The target was a DUF3793 family protein from Erysipelotrichaceae.

Target sequence: MPDEMVVQYCAPVLTGLKTANLFSFPFSDSAGMISDLRQLNQELNHSVRVCPLGEKKDRTLIYMYRPDDLREDLSRKEAREILEPLGYDPEQMEQCLIQLQERLSDQKEFPHEIGLFLGYPPEDVRGFLEHRAYMYCGVWQVYSNVDEAIACFEAYRRCTHACILQLERGVSLCQLAAGKTRKGDHL

Starting minibinder sequence: QLTEEEEEADEELYELFDKLEDLFEKYRELVAGGDDDDDEDELNEVRGEIEDLFRYLSEEVAKSGNPDLEDILFLQVANVFNLLYPQ

Computed backbone of the complex, before any changes:
Amino acid sequence: MPDEMVVQYCAPVLTGLKTANLFSFPFSDSAGMISDLRQLNQELNHSVRVCPLGEKKDRTLIYMYRPDDLREDLSRKEAREILEPLGYDPEQMEQCLIQLQERLSDQKEFPHEIGLFLGYPPEDVRGFLEHRAYMYCGVWQVYSNVDEAIACFEAYRRCTHACILQLERGVSLCQLAAGKTRKGDHL
Amino acid sequence: QLTEEEEEADEELYELFDKLEDLFEKYRELVAGGDDDDDEDELNEVRGEIEDLFRYLSEEVAKSGNPDLEDILFLQVANVFNLLYPQ
Repeated sequence: MPDEMVVQYCAPVLTGLKTANLFSFPFSDSAGMISDLRQLNQELNHSVRVCPLGEKKDRTLIYMYRPDDLREDLSRKEAREILEPLGYDPEQMEQCLIQLQERLSDQKEFPHEIGLFLGYPPEDVRGFLEHRAYMYCGVWQVYSNVDEAIACFEAYRRCTHACILQLERGVSLCQLAAGKTRKGDHL
Repeated sequence: QLTEEEEEADEELYELFDKLEDLFEKYRELVAGGDDDDDEDELNEVRGEIEDLFRYLSEEVAKSGNPDLEDILFLQVANVFNLLYPQ
């Protein structure tokens, strides 16, 4: 799995601006997928991890995340208010990921709460779940604090362009992930 | 094993997935087109259309119980949730 693809989709996660992101990648079999993800986890420092969320046909939905940030995000009062009625135990991050994976695979109802696992503000996830009219749409549908959300989206774009340039100059994924972790730092 | 009514309902969903793909293509073209001021407003509108259509499709596919439509929906997840850099 090319480092360029990982940076293209996950630079904000590597650098600590965003809790997590998703991307899709084709694998010829599950053994190759497991081997590639293990190798990627070995190349990343302990602050960033990858796991599969599901497989259909030859494609795997891959989840890259920062475990400490995800634990914090899921444990917030506003996130618990969304997650607990859905049957999650927010104190058990690993079990929450297993449950999300199961909801993605069972096809009964798409888990729109997935935004909480991607670092979206709980108010915006709730607004989406309640079918409220959104005010702006960037990386997600924004229901409040539009200027702050726009600044956040711009920080993601700038981070990604900068990380692509650094990769072209020979900076490794490990070096990109070793930078300071500043959750919520927009610029 | 689908009835005629179920086949017509499913056909409408396949057409909406085609529309979703057209929206992704439009989005990719706008991103590639550079820093035109009008492009940013259009990018935001297309993102909103993608997310609204995906939500509608997710609800209708669940009602359909059609495993082919369920697979198509799953394959769109990464694109929808990674709109800055669709695959």

However plausible, the structures and binding effects described here were computed, not measured.

The first mutant carried Glu70→His in the binder's third helix, where the glutamate had rested against target Gln107. When it was introduced, the predicted complex was tighter, and this became the best design so far. The histidine lay along target Ser105, Asp106 and Gln107 and hydrogen-bonded to the Asp106 backbone, while binder Arg47 gained a hydrogen bond to target Tyr136. A ring probably suited this stretch better than a flexible acid.

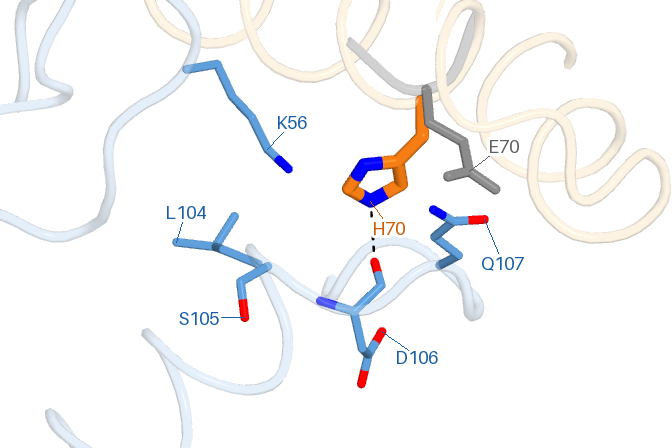
Glu70→His near target Ser105, Asp106 and Gln107, with the old side chain gray, the new one orange and target residues blue. Dashes in these pictures mark polar contacts in a single prediction; the text goes by what most predictions agree on, which may be fewer bonds.

Phe54→Gln in the second helix was combined with Leu75→Val and Ala78→Met in the third. On the target, the phenylalanine had touched Phe110, the leucine Lys56 and Arg59, and the alanine Phe23 and Ser24. The predicted effect on binding was strongly negative. No reliable complex emerged; lost aromatic packing or crowding by methionine could have been responsible.

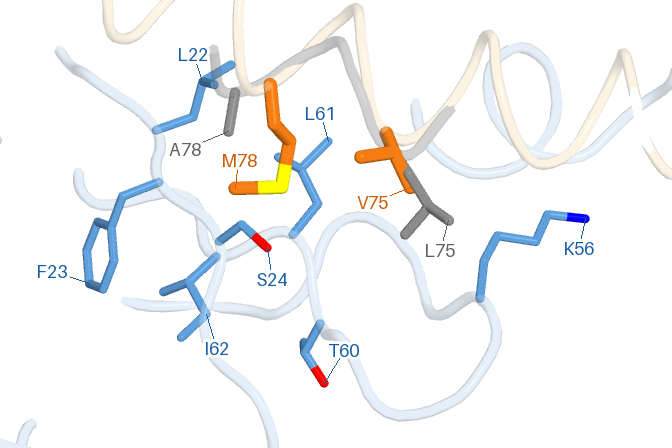
Ala78→Met and Leu75→Val, overlaid on the earlier pose, near target Phe23, Ser24 and Lys56.

Asn82→Asp altered the loop after the binder's third helix. The asparagine had touched target Tyr9 and hydrogen-bonded to target Asn21 and the Leu22 backbone. The modelled interaction suffered. Aspartate kept only the Tyr9 contact, and binder Asn44 and Arg47 also lost hydrogen bonds. A negative charge left without bonding partners was probably costly here.

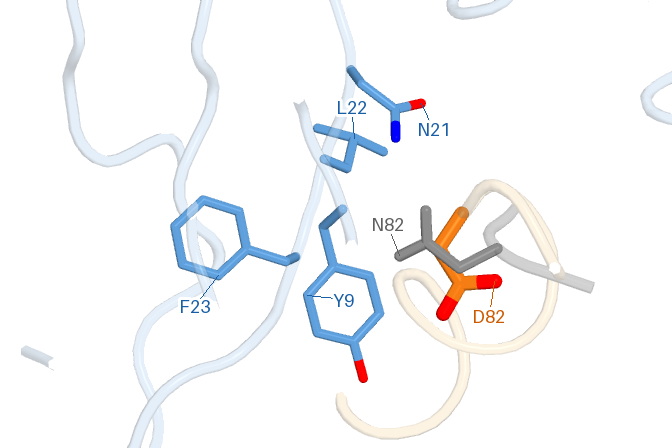
Asn82→Asp beside target Tyr9, Asn21 and Leu22.

Another mutant joined Glu49→Phe in the second helix to Asp71→Gln and Phe74→Ser in the third. Glu49 had no lasting partner, Asp71 formed a salt bridge with target Lys56, and Phe74 lay across target Gly54, Glu55, Lys56 and Leu61. With these substitutions, the predicted complex was far weaker. The binder found no convincing position, plausibly because both the ring and the charge facing those strands were gone.

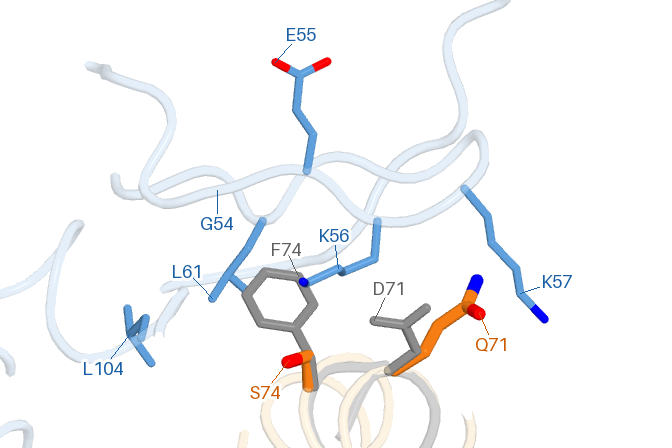
Phe74→Ser and Asp71→Gln, overlaid on the earlier pose, near target Gly54, Lys56 and Leu61.

Arg55→Lys replaced a second-helix residue that leaned on target Phe128 and His131, hydrogen-bonding to His131 and the Phe128 backbone. The computed effect on binding was neutral, and arginine stayed. Lysine reproduced those contacts and touched target His112, suggesting that either long, positive donor could serve.

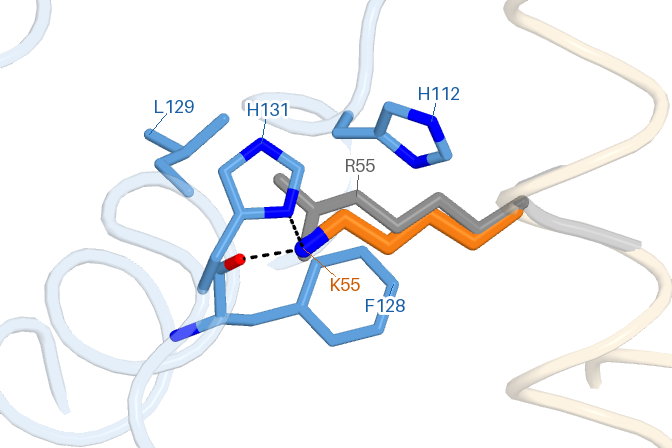
Arg55→Lys among target His112, Phe128 and His131.

Gly48→Val in the second helix accompanied His70→Lys and Phe74→Trp in the third. The glycine had grazed target Tyr134, Cys137 and Gln141, the histidine had lined target Ser105 through Gln107, and the phenylalanine had covered the target strands around Lys56 and Leu61. The predicted interaction suffered badly. Valine settled against target Tyr134 and Cys137 and tryptophan reached target Leu104, but lysine made only glancing contact, and binder Asn44 and Arg47 lost hydrogen bonds. The added packing apparently did not repay those losses.

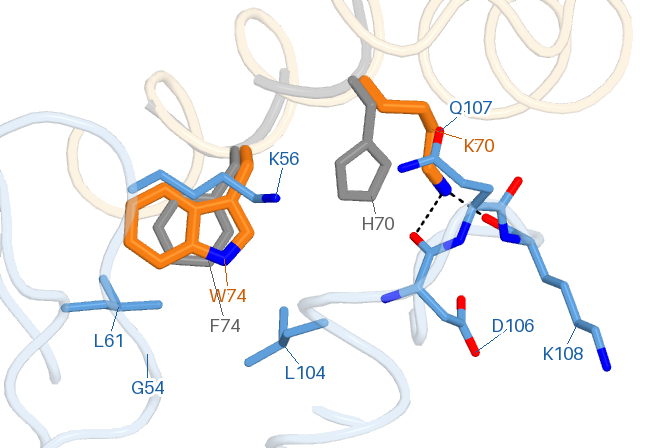
Phe74→Trp and His70→Lys near target Lys56, Leu61, Leu104 and Gln107.

Leu75→Glu and Ala78→Gly in the third helix came with Pro86→Leu in the following loop. The leucine had touched target Lys56 and Arg59 and the alanine target Phe23 and Ser24, while the proline backbone hydrogen-bonded to target Gln8. When these were introduced, the predicted complex was about as tight, and none was kept. Glutamate formed a salt bridge with target Lys57, perhaps offsetting the faint contact of glycine and the lack of a steady partner for Leu86.

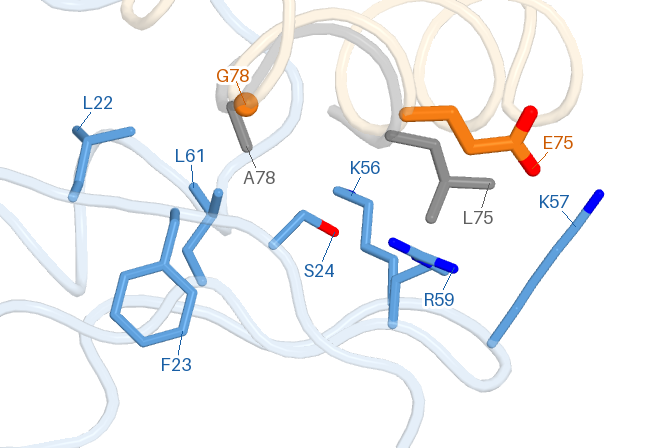
Ala78→Gly and Leu75→Glu near target Ser24, Lys57 and Arg59.

Phe81→Tyr added a hydroxyl to a third-helix ring nestled among target Phe110, Ile114, Leu118 and Tyr120. The effect on predicted binding was neutral, so phenylalanine remained. Tyrosine held the same neighbors and also met target Leu22. This largely hydrophobic pocket seemed to accept the hydroxyl without rewarding it.

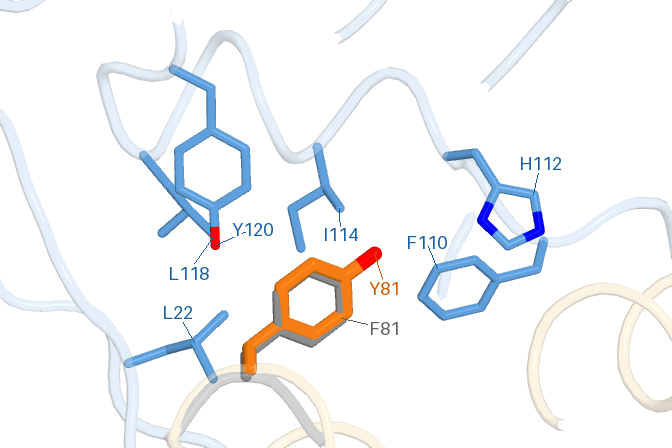
Phe81→Tyr among target Leu22, Phe110, Ile114, Leu118 and Tyr120.

Gly48→Met, His70→Phe and Phe81→Leu were made together. The glycine had sat close to target Cys137, the histidine had bonded to the target's Asp106 backbone, and the phenylalanine had occupied the pocket by target Ile114. The modelled interaction suffered severely. With no trustworthy structure, crowding at binder position 48, a lost hydrogen bond at 70 and an underfilled pocket at 81 all remained possible causes.

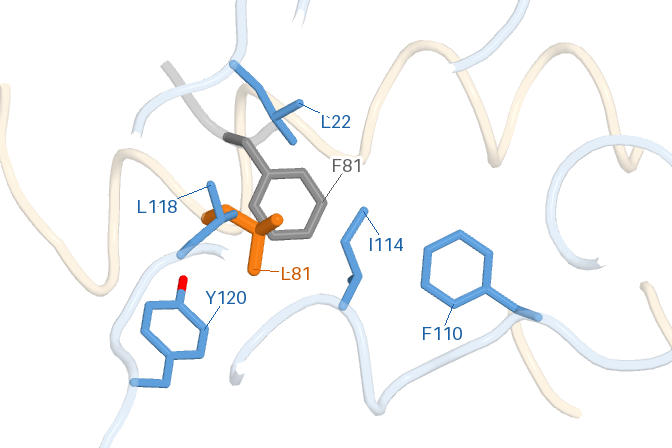
Phe81→Leu with target Phe110, Ile114, Leu118 and Tyr120.

Arg47→Ser and Glu51→Met in the second helix were combined with Asn82→Ala in the loop. The arginine had hydrogen-bonded to target Tyr136 and the Cys137 backbone, the glutamate had touched target Cys137 and Gln141, and the asparagine had bonded to target Asn21 and Leu22. With these in place, the predicted complex was essentially no different in strength, and they were not carried forward. Serine still touched target Cys137, methionine met target Phe128 and Gln141, and alanine retained target Tyr9. The missing hydrogen bonds were perhaps dispensable, or balanced by the methionine's packing.

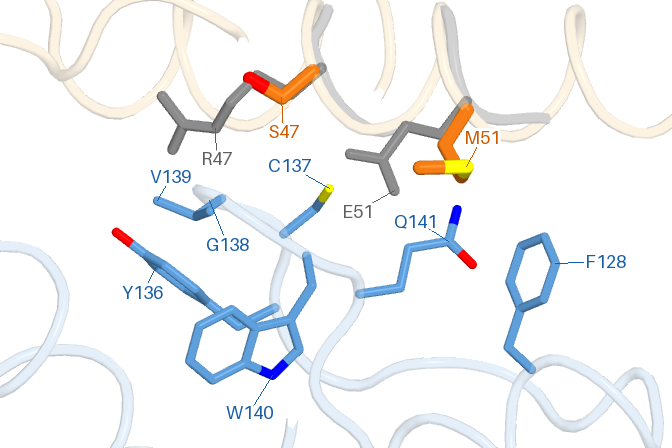
Glu51→Met and Arg47→Ser near target Phe128, Cys137 and Gln141.

His70→Tyr enlarged the third-helix ring lying along target Ser105, Asp106 and Gln107. Its computed effect on binding was neutral, and the best design so far kept histidine. Tyrosine touched target Lys56, Leu104 and Gln107 and hydrogen-bonded to the Leu104 backbone, apparently trading one backbone partner for an equally useful one.

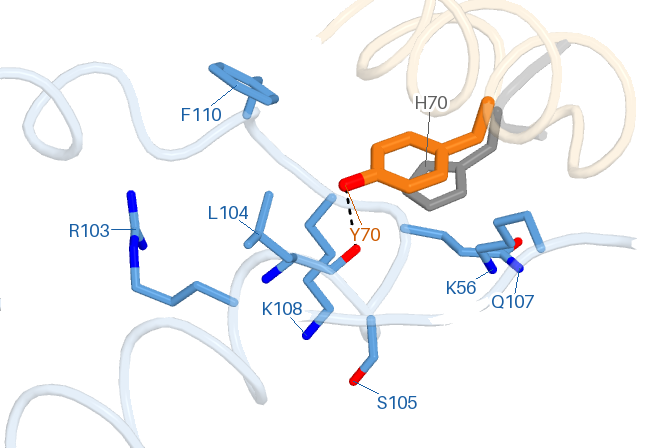
His70→Tyr near target Lys56, Leu104 and Gln107.

Arg55→Leu and Glu59→Asp in the second helix came with Phe81→Ile in the third. The arginine had bonded to target Phe128 and His131, the glutamate had sat near the similarly charged target Glu109, and the phenylalanine had filled the hydrophobic pocket. The interaction was predicted to suffer greatly. No dependable arrangement was found, though losing the donor at binder position 55 or the ring at 81 could have explained the result.

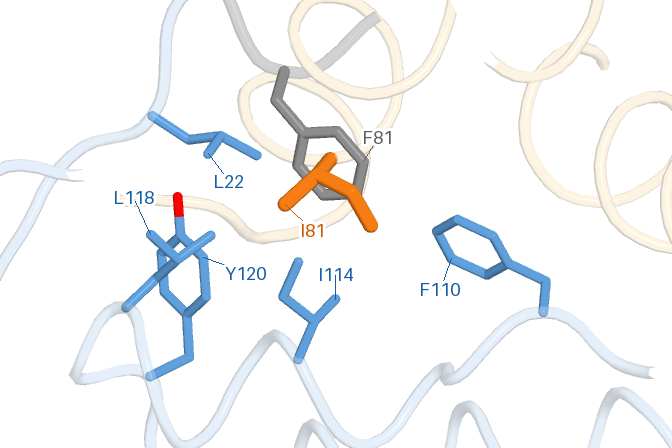
Phe81→Ile with target Phe110, Ile114, Leu118 and Tyr120.

Arg55→Glu reversed the charge of the binder residue bonded to target His131 and the Phe128 backbone. When it was introduced, the modelled complex was much weaker. Glutamate touched target Phe128 and Met135 but made neither bond, and binder Glu40, Asn44 and Arg47 lost hydrogen bonds too. Unlike arginine or lysine, a carboxylate cannot donate to a backbone carbonyl, which probably loosened the second helix's hold.

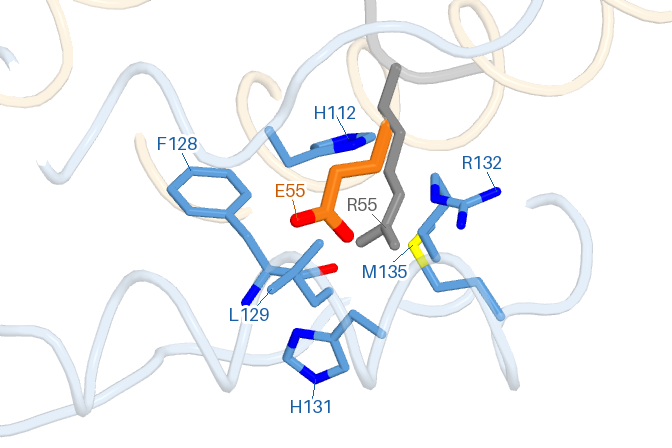
Arg55→Glu near target Phe128, His131 and Met135.

Asp52→Lys, Ala78→Pro and Tyr85→Phe changed the second helix, third helix and following loop, respectively. The aspartate had touched target Tyr134 and hydrogen-bonded to target Gln141, the alanine had met target Phe23 and Ser24, and the tyrosine target Tyr9 and Pro12. The expected effect on binding was sharply negative. The binder could not be placed with confidence. Proline may have disrupted the helix, but its contribution was not isolated.

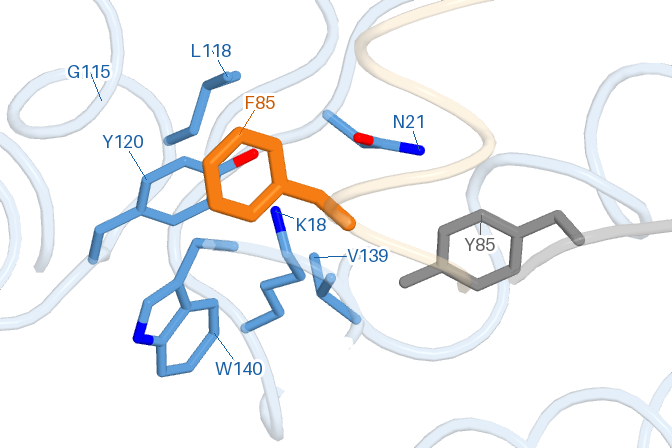
Tyr85→Phe, overlaid on the earlier pose, near target Asn21, Leu118 and Tyr120.

Arg47→Leu replaced the second-helix arginine that lay over target Cys137 and Gly138 and hydrogen-bonded to target Tyr136 and the Cys137 backbone. The predicted interaction suffered heavily. Leucine found no stable partner, the binder shifted, and its Glu40 and Asn44 lost their hold on the same target loop. Since serine had been tolerated alongside other substitutions, the trouble may have been a branched, nonpolar group at a polar site more than the absence of arginine.

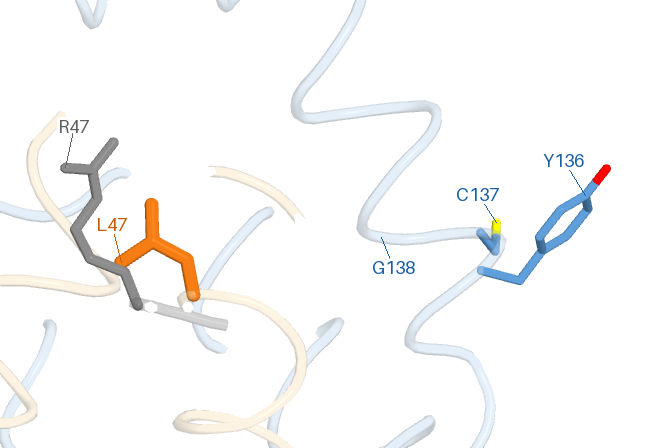
Arg47→Leu beside target Tyr136, Cys137 and Gly138.

Asn44→Gln and Glu51→Leu in the second helix were joined by His70→Tyr in the third. The asparagine had touched target Tyr136 and bonded to the Cys137 backbone, the glutamate had rested on target Cys137 and Gln141, and the histidine had lined target Ser105 through Gln107. With these substitutions, the predicted complex was tighter, making this the best design so far. Glutamine preserved the asparagine's contacts, leucine additionally reached target Trp140, and tyrosine bonded to the target's Leu104 backbone. Binder Arg47 and Gly48 gained hydrogen bonds to target Gly138 and Gln141, respectively. Tyrosine alone had been neutral, so hydrophobic packing by leucine was a plausible contributor, though no single substitution could be credited.

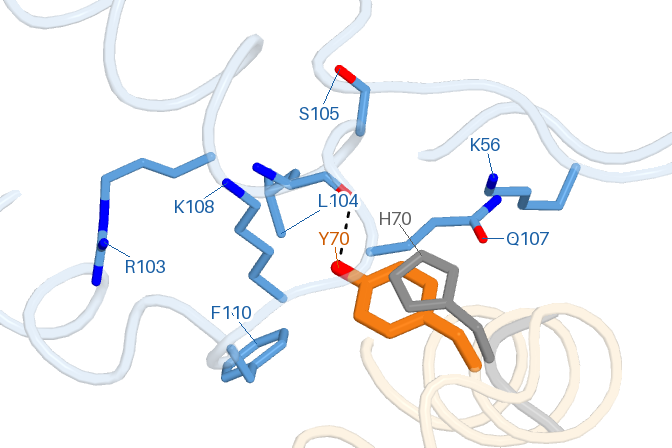
His70→Tyr with target Lys56, Leu104 and Gln107.

Glu45→Lys, made on that design, reversed a second-helix charge that only brushed target Tyr134. The predicted effect on binding was neutral, and glutamate stayed. Lysine made the same faint contact, suggesting that the position was too peripheral for its charge to matter.

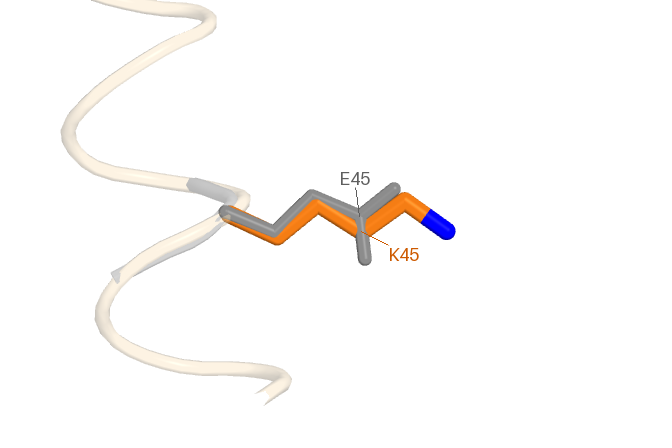
Glu45→Lys, with no target residue close enough to be drawn.

The best design overall carried Asn44→Gln, Glu51→Leu and Glu70→Tyr and was predicted to bind better than the starting design.

Final sequence: QLTEEEEEADEELYELFDKLEDLFEKYRELVAGGDDDDDEDELQEVRGEILDLFRYLSEEVAKSGNPDLYDILFLQVANVFNLLYPQ

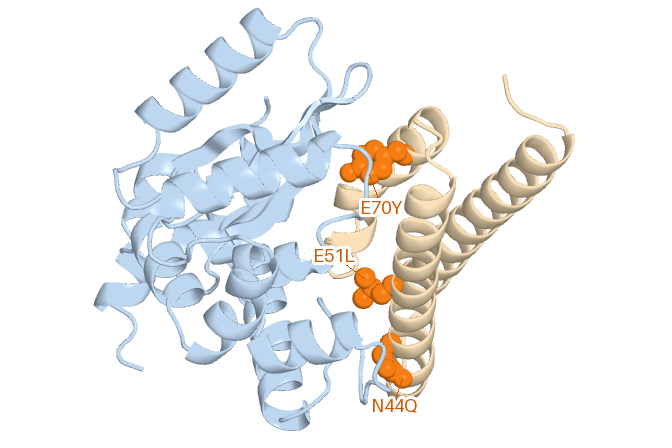
The final complex, with the target pale blue, the binder pale orange and side chains that differ from the start as orange spheres.

Along the binder's third helix, the predictions favored a hydrogen-bonding ring, histidine or tyrosine, at position 70, and phenylalanine or tyrosine at 81 for the target's hydrophobic pocket. The best design also retained Phe74 and a small Ala78 against the target's strands, Asp71 opposite target Lys56, and the second helix's Phe54 against target Phe110, although these were only ever changed in combinations.

Elsewhere on the second helix, the predictions favored a long, positive donor at 55, a polar residue such as arginine at 47, and Gln44 with Leu51 in the company of Tyr70. They disfavored acids at 55 and 82 and leucine at 47. Less certainly, since the evidence came from combined substitutions, they argued against removing the rings at 54, 74 or 81 and against methionine or proline at 78.